A binder for this site on 3-hydroxyacyl-[acyl-carrier-protein] dehydratase from Hyphomicrobiales faces a mixed chemical problem. It has to cover aromatic and aliphatic side chains spread over helices, strands and loops, while accommodating polar groups that lose contact with water when buried.

Target sequence: MRLEYFDIIDSVDVFDLEKGHVEATSTIPDESPVFEGHFPGYPIMPGVLLLEMMNHTAGYLLLGMNNFGRLPFFAGAKKVKIRSFALPGMVMKSTCDLVHDGSGFSITRNSIHIDGKLIADAELTMMLMDFPSPELPVLVRERARRHGVEMGMMS

The starting binder is a 119-residue nanobody (VHH): ELQLVESGGGLVQAGGSLTVSCAASGFILSALLSGWSRQAPGKERELVAAIDVFGEINYADTVKGRFTISRDNAKNTLYLQMNSLKPEDTAMYYCAKRVSFGIISVTYWGQGTQVTVSG

This is the structural model for those sequences.
Amino acid sequence: MRLEYFDIIDSVDVFDLEKGHVEATSTIPDESPVFEGHFPGYPIMPGVLLLEMMNHTAGYLLLGMNNFGRLPFFAGAKKVKIRSFALPGMVMKSTCDLVHDGSGFSITRNSIHIDGKLIADAELTMMLMDFPSPELPVLVRERARRHGVEMGMMS
Amino acid sequence: ELQLVESGGGLVQAGGSLTVSCAASGFILSALLSGWSRQAPGKERELVAAIDVFGEINYADTVKGRFTISRDNAKNTLYLQMNSLKPEDTAMYYCAKRVSFGIISVTYWGQGTQVTVSG
């Protein structure tokens, strides 16, 4: 995980399209420029980066559900709760469950656990859009492969 | 089309005040993270101020107490009010916006607006 580049996911551990369920894992780095400002002498994972981890986890679910044919665009979050600090060296488990999938948008329920303890949760809204350039489907596919997502449904 | 357009830069005397703004089109500024960075001649770009989806604000130590970031969600516009300006605040000021595209996060940058503090 490299916080300063928003490379948030280390691996996708569960990719279950039939159940509408994805799980991902990331380890918080010991050092990052992000921690210099948040906070000096006491590094804490910013809440917005926890939300980004949830976004990318939901992104895998929604990309898989539409066979990597449409791009999920984060449109908003509801019921966001940050319950505990996420600190350097900790291992985050991010879980996404589908709540609604309909006419160009989807709603997911997302949570992050550290050592089995619920750290953060939110309900996410994603808009489905066409890829804005021909390079993006290629980049998305290569990143998914690096995170352990098989592309057997690709045309 | 996703676009960020800064305005309001100029020449100001030391001790003076200036407000720069950033108009966004094609996305919602209040989603995730938006902010201001600056780059002085011969120096690396540095974060000045950021505001996130929760309204949490972070400032660089060098500007705390003098600068105020704000966001007008109805106008989709980001502001930086700069007070008690110093010559060392002279820089190109860039608006930045974080966007989440599925499993990819992208930062969009504006072209910048020049702030020059004399005296």

All structures and binding effects here are computed and would need testing by experiment. Numbering is sequential along each chain and follows no antibody scheme. Each variant carries substitutions in the current lead, the best binder so far, and is compared with it.

## Variant 1: L29→P

Binder L29, in CDR1, has no steady contact with the target. With proline here, predicted affinity increases, and the variant becomes the current lead. P29 packs against target F73, binder F27 gains target F73 and M129, and binder S30 gains target F74, although binder L32 and V99 lose some packing. Proline probably restrains CDR1 in a shape that suits this target strand.

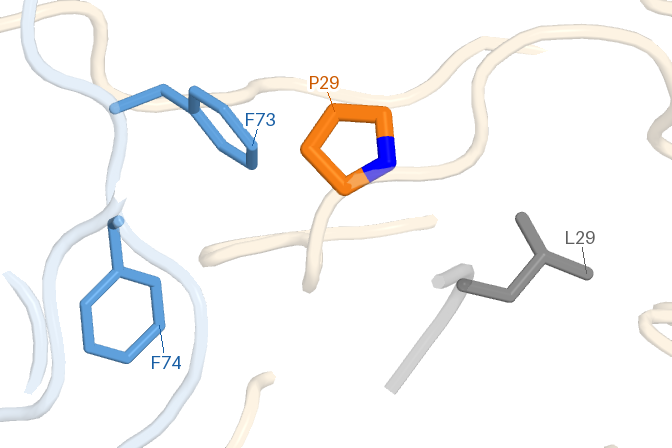
L29→P near target F73 and F74, with the old binder laid onto the new pose (old side chain gray, new one orange, target residues blue). The close-ups each come from a single predicted structure, whose polar contacts are dashed; the text follows the consensus of the predictions, so the two can differ.

## Variant 2: N58→V

In CDR2, N58 lacks a consistent target partner. Valine leaves predicted affinity about the same and is not kept. V58 meets target Y42, the pose shifts, and binder L33 reaches target H38 and F39. These added contacts bring no evident benefit.

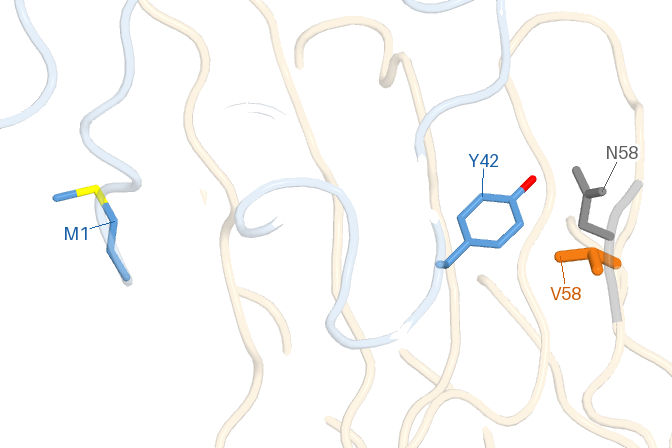
N58→V with target M1 and Y42.

## Variant 3: S30→I and G102→Q

Binder S30 lies against target F74 and A75 and hydrogen-bonds to the A75 backbone, while G102 in CDR3 makes a backbone hydrogen bond with target P72. The pair comes out far behind in the prediction. I30 keeps the packing but has no hydroxyl to bond with. Q102 contacts target N55, G59, P72 and M126, and its backbone bond moves to target H56. The lost hydroxyl, crowding at the former glycine, or both may be responsible.

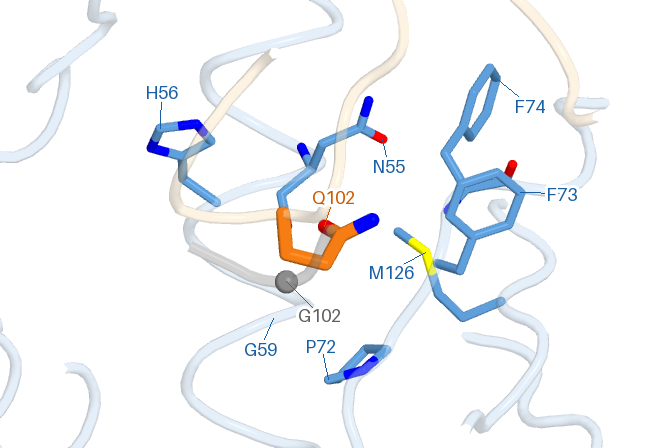
G102→Q among target N55, H56, G59, P72 and M126.

## Variant 4: S30→T and F101→I

Binder S30 contacts target F74 and A75, and F101 in CDR3 covers target L71, F73 and M129. The predicted effect is positive, and both substitutions are carried forward. T30 retains serine's contacts and adds a backbone hydrogen bond with target F74, while I101 keeps target L71 and F73 but gives up M129. Closer pairing with the strand may explain the gain, though neither substitution is tested alone.

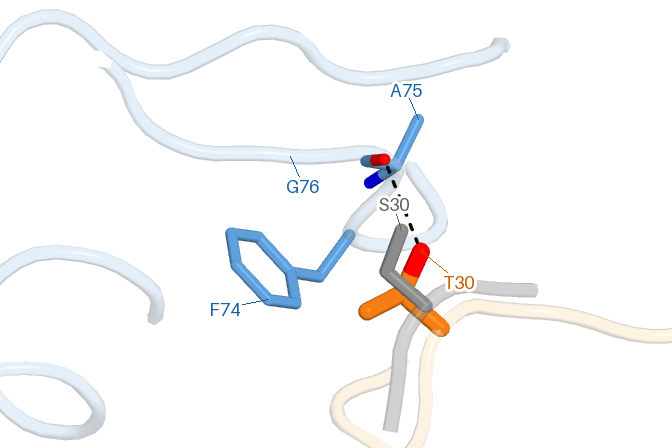
S30→T beside target F74, A75 and G76.

## Variant 5: R98→Y and S100→P

In CDR3, R98 rests on target F6 and hydrogen-bonds to the target Y5 backbone. Binder S100 touches target N55 and F74, with hydrogen bonds to E52 and the F74 backbone. This variant comes out ahead in the prediction and becomes the current lead. Y98 packs against target F35, H38 and E52 and hydrogen-bonds to E52, while P100 keeps serine's packing without its bonds. Tyrosine plausibly takes over as partner to the carboxylate while proline stiffens the loop.

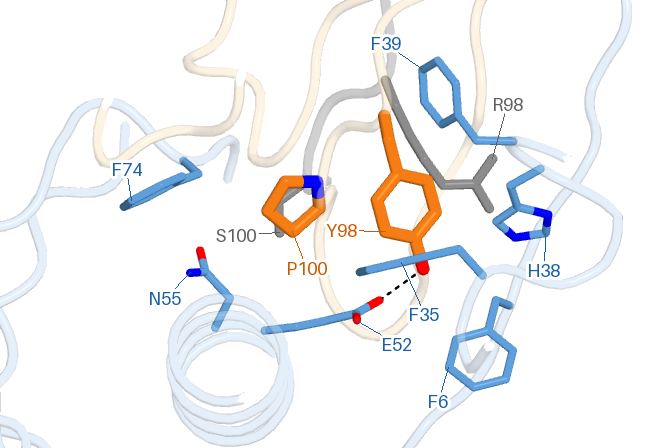
R98→Y and S100→P with target F6, F35, H38, E52, N55 and F74.

## Variant 6: G35→N and T107→P

Binder G35 grazes target F39, and T107 in CDR3 pairs its backbone with that of target E4. Predicted affinity decreases sharply. Neither new residue holds a steady contact, the pose shifts, and binder L33 leaves target F39 and Y42. Proline lacks the amide hydrogen used in strand pairing, and asparagine needs more room than glycine, so either could disturb the fit.

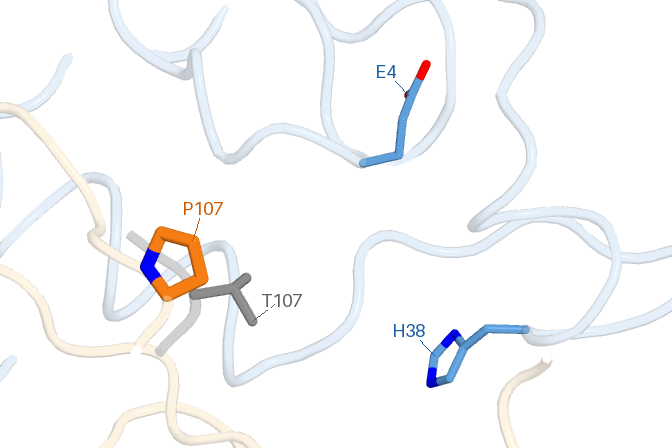
T107→P near target E4 and H38.

## Variant 7: F54→L and P100→S

F54 in CDR2 covers a nonpolar patch formed by target G47, V48, V80 and I82, and binder P100 sits against target N55 and F74. The predicted effect is negative. L54 reaches only target L51 and V80, while S100 recovers its hydrogen bonds with target E52 and F74. Those bonds apparently fail to offset reduced coverage of the patch, a looser loop, or both.

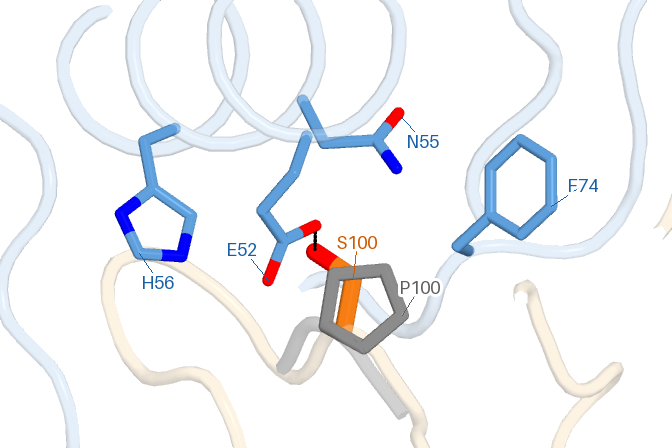
P100→S with target E52, N55, H56 and F74.

## Variant 8: T30→N and V53→L

Binder T30 packs and hydrogen-bonds along target F74 and A75, and V53 in CDR2 touches target L51. The variant falls behind in the prediction. N30 reproduces threonine's contacts, whereas L53 moves to target F74. Binder F54 loses target V48, and binder T107 loses its bond with target E4. The larger side chains may displace their neighbours, but the contacts single out neither substitution.

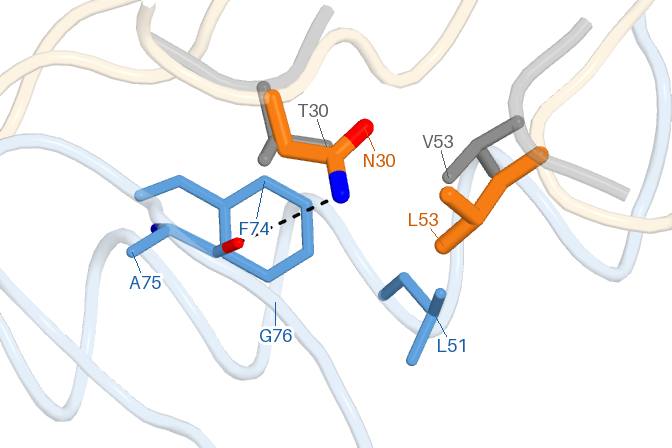
T30→N and V53→L near target L51, F74, A75 and G76.

## Variant 9: S34→M and I101→F

S34 in CDR1 makes marginal contact with target F39, and binder I101 lies on target L71 and F73. The predicted effect is strongly negative. The complex cannot be modelled reliably, so no new contacts can be assigned. Because earlier leads accommodate F101, the bulk of M34 is the likelier cause, although CDR3 has also changed since then.

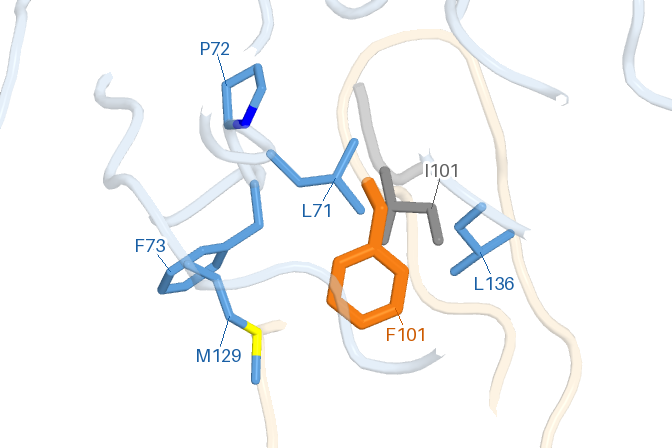
I101→F with target L71, P72, F73, M129 and L136.

## Variant 10: I104→V

I104 in CDR3 packs against target Y5, and its backbone hydrogen-bonds to target H56. The prediction is essentially unchanged, so the current lead stays. V104 keeps both interactions and also touches target L139, while binder T107 loses its bond with target E4. Isoleucine's extra carbon appears dispensable.

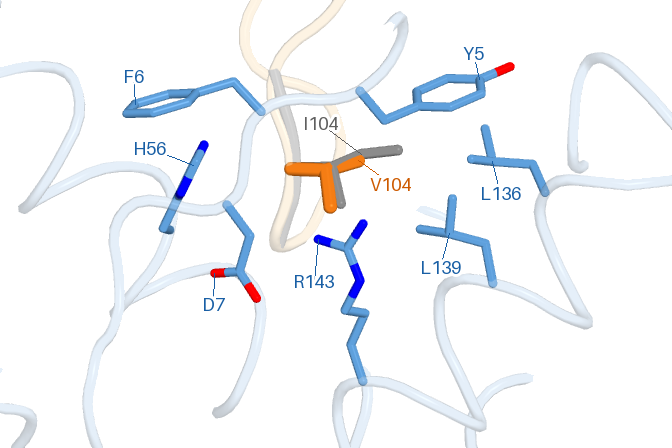
I104→V near target Y5, H56 and L139.

## Variant 11: P29→I and Y98→W

Binder P29 contacts target F73, while binder Y98 sits against target F35 and H38 and bonds to E52. Predicted affinity decreases greatly, and no dependable binding pose emerges. Isoleucine removes proline's backbone restraint, and tryptophan is larger than tyrosine and lacks its hydroxyl. Either change could account for the loss.

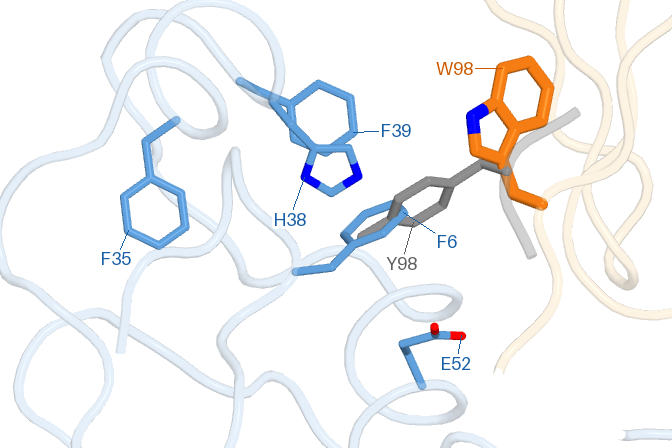
Y98→W among target F6, F35, H38, F39 and E52.

## Variant 12: V106→L

V106 in CDR3 touches target L3. Leucine comes out level in the prediction and is not adopted. It meets the same residue, while binder Y98 gains a hydrogen bond to target H38 and binder S105 loses its backbone bond to target H56. This spot near the target's N-terminus seems to accept either aliphatic side chain.

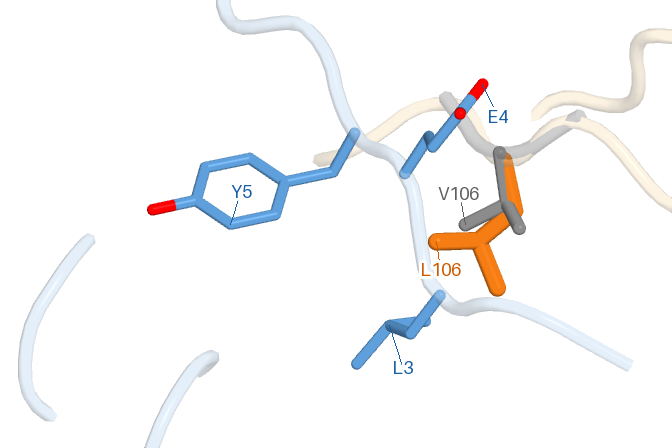
V106→L beside target L3, E4 and Y5.

## Variant 13: S34→V and S105→F

Binder S34 only brushes target F39. S105 in CDR3 hydrogen-bonds to target E52 and H56 and pairs its backbone with target F6. The variant lands far behind in the prediction, with a placement too uncertain for contacts to be read. Phenylalanine cannot replace serine's side-chain hydrogen bonds and probably overfills this polar site, though V34 may contribute.

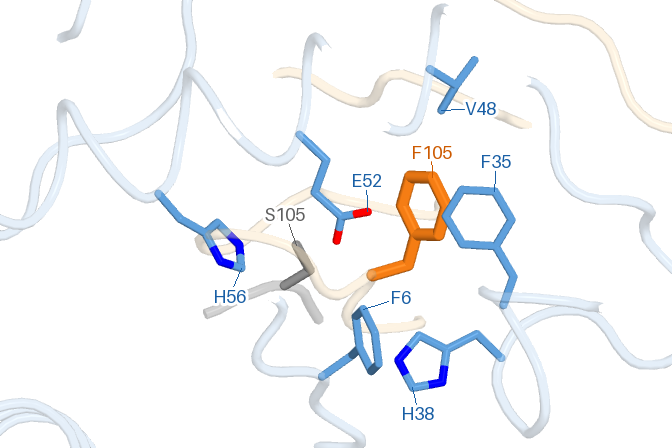
S105→F, with the variant laid onto the earlier design's pose, near target F6, F35, H38, E52 and H56.

## Variant 14: T30→V and Y98→N

The hydroxyl of binder T30 bonds to the target A75 backbone, and that of binder Y98 bonds to target E52 as its ring meets F35 and H38. Predicted affinity decreases. V30 keeps its packing and backbone pairing but loses the bond to target A75, and N98 scarcely reaches target E52. The pose shifts, taking binder L33 and L47 off target Y42. Loss of the hydroxyls or the aromatic ring is a plausible cause.

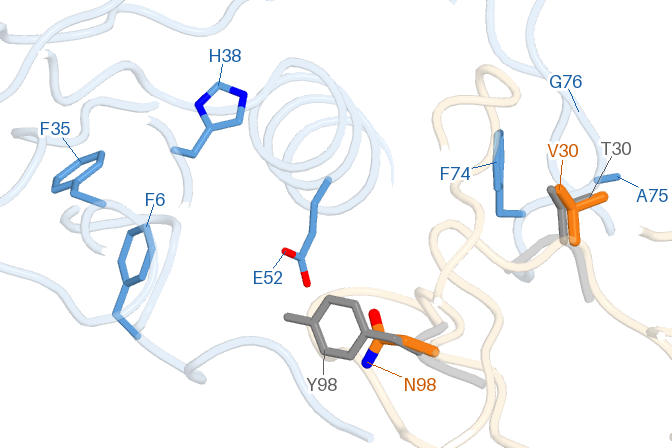
T30→V and Y98→N with target F35, H38, E52, F74 and A75.

## Variant 15: S34→V and I104→M

Binder S34 is just within reach of target F39, and binder I104 contacts target Y5 and H56. Together the substitutions have a negative predicted effect. V34 makes no steady contact and M104 adds target L139 and R143, but binder F27 loses target M127 and binder P29 loses target F73. Valine may unsettle CDR1. Its presence in this milder loss suggests that S105→F adds to the damage in variant 13.

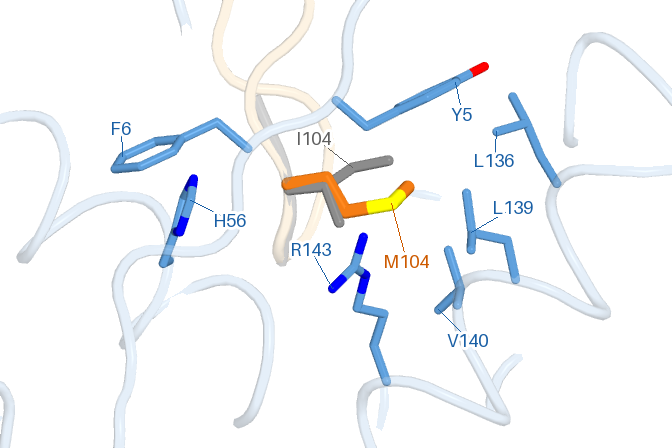
I104→M near target Y5, H56, L139 and R143.

## Variant 16: L33→E

L33 in CDR1 lies against the rings of target F39 and Y42. With glutamate, predicted affinity decreases steeply. In a shifted pose, E33 contacts target M1 and forms a salt bridge with target R2. Binder F27 loses target F73, M127 and M129, with binder I28 partly taking its place. The aromatic patch probably disfavors a charge, and the new salt bridge does not compensate.

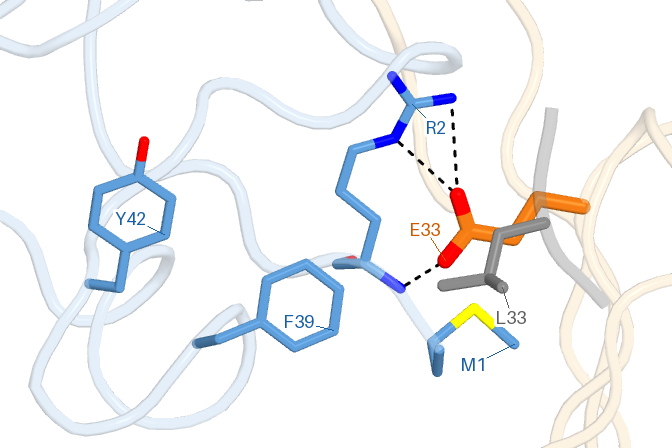
L33→E with target M1, R2, F39 and Y42.

## Variant 17: L32→N and I103→H

L32 in CDR1 packs against target L51, E52 and F74, while I103 in CDR3 sits among the target's helical residues G59, Y60, L63, V140 and A144. The predicted effect is large and negative. N32 makes only glancing contacts. H103 stays in the pocket and bonds to the target V140 backbone, but loses G59 and A144. Both substitutions put polar groups against largely nonpolar surfaces, likely at a cost in desolvation.

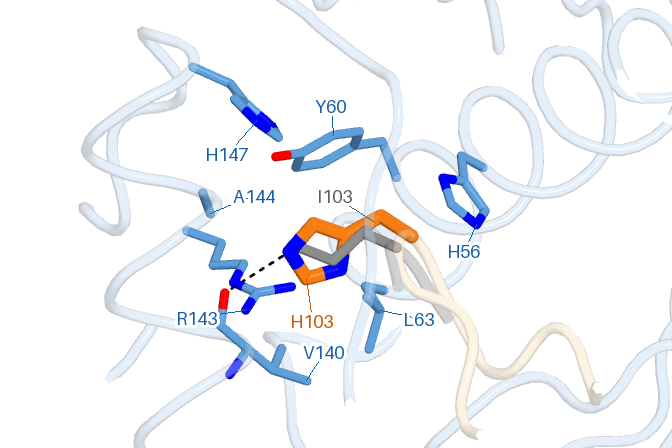
I103→H among target H56, Y60, L63, V140, R143 and A144.

## Variant 18: L33→V and T107→R

Binder L33 contacts target F39 and Y42, and binder T107 pairs with the target E4 backbone. Predicted affinity holds roughly steady, and neither substitution is kept. V33 moves to target V34, F35 and V48. R107 preserves the pairing and adds a salt bridge with target E4, packing against F6 and a hydrogen bond to the target P33 backbone. Lost packing at binder F27 and Y98 may cancel these gains.

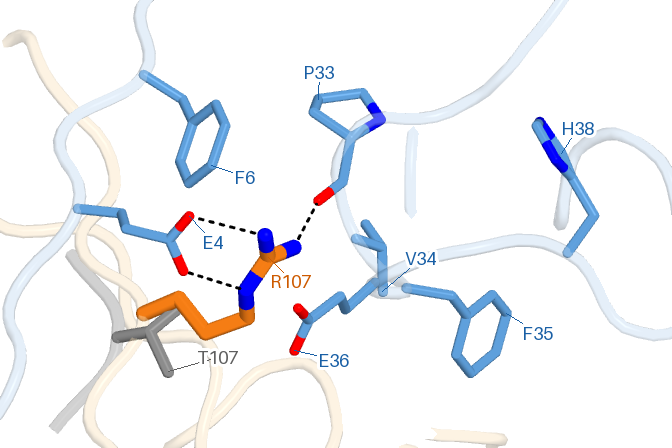
T107→R near target E4, F6 and P33.

## The final design and what the predictions favor

The best design overall is variant 5, which carries L29→P, S30→T, R98→Y, S100→P and F101→I. It comes out far ahead of the starting binder in the prediction, and its interface is modelled with confidence.

Final sequence: ELQLVESGGGLVQAGGSLTVSCAASGFIPTALLSGWSRQAPGKERELVAAIDVFGEINYADTVKGRFTISRDNAKNTLYLQMNSLKPEDTAMYYCAKYVPIGIISVTYWGQGTQVTVSG

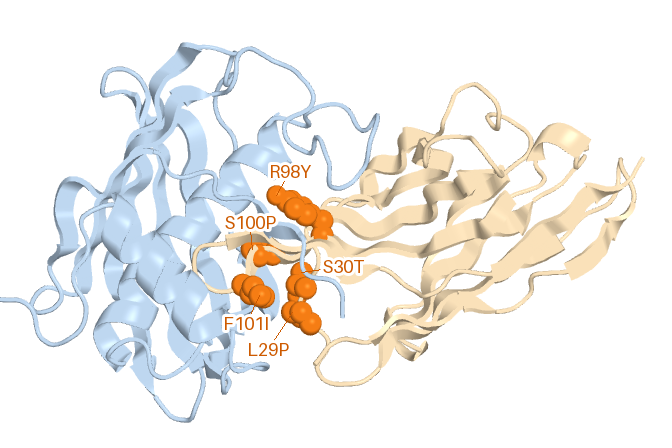
The final complex, with the target pale blue, the binder pale orange and side chains that differ from the start as orange spheres.

Along the target strand from L71 to A75, the predictions favor compact binder residues: proline at 29, threonine at 30, proline at 100, isoleucine at 101 and glycine at 102. Of the adopted substitutions, only L29→P is tested alone, so the others are supported as pairs. Around target E52 and H56, the favored partners are hydroxyls, supplied by tyrosine at binder position 98 and a small serine at 105.

The surrounding surface is predicted to prefer nonpolar cover: leucine at binder position 32, an aliphatic residue at 33, phenylalanine at 54 and isoleucine at 103 between the target helices. Positions 58, 104 and 106 tolerate the modest single substitutions tried, without gain. The predictions argue against a negative charge at 33 and, on evidence from paired substitutions, against polar residues at 32 and 103, added bulk at 34, 35, 102 and 105, tryptophan or asparagine at 98, and proline at 107.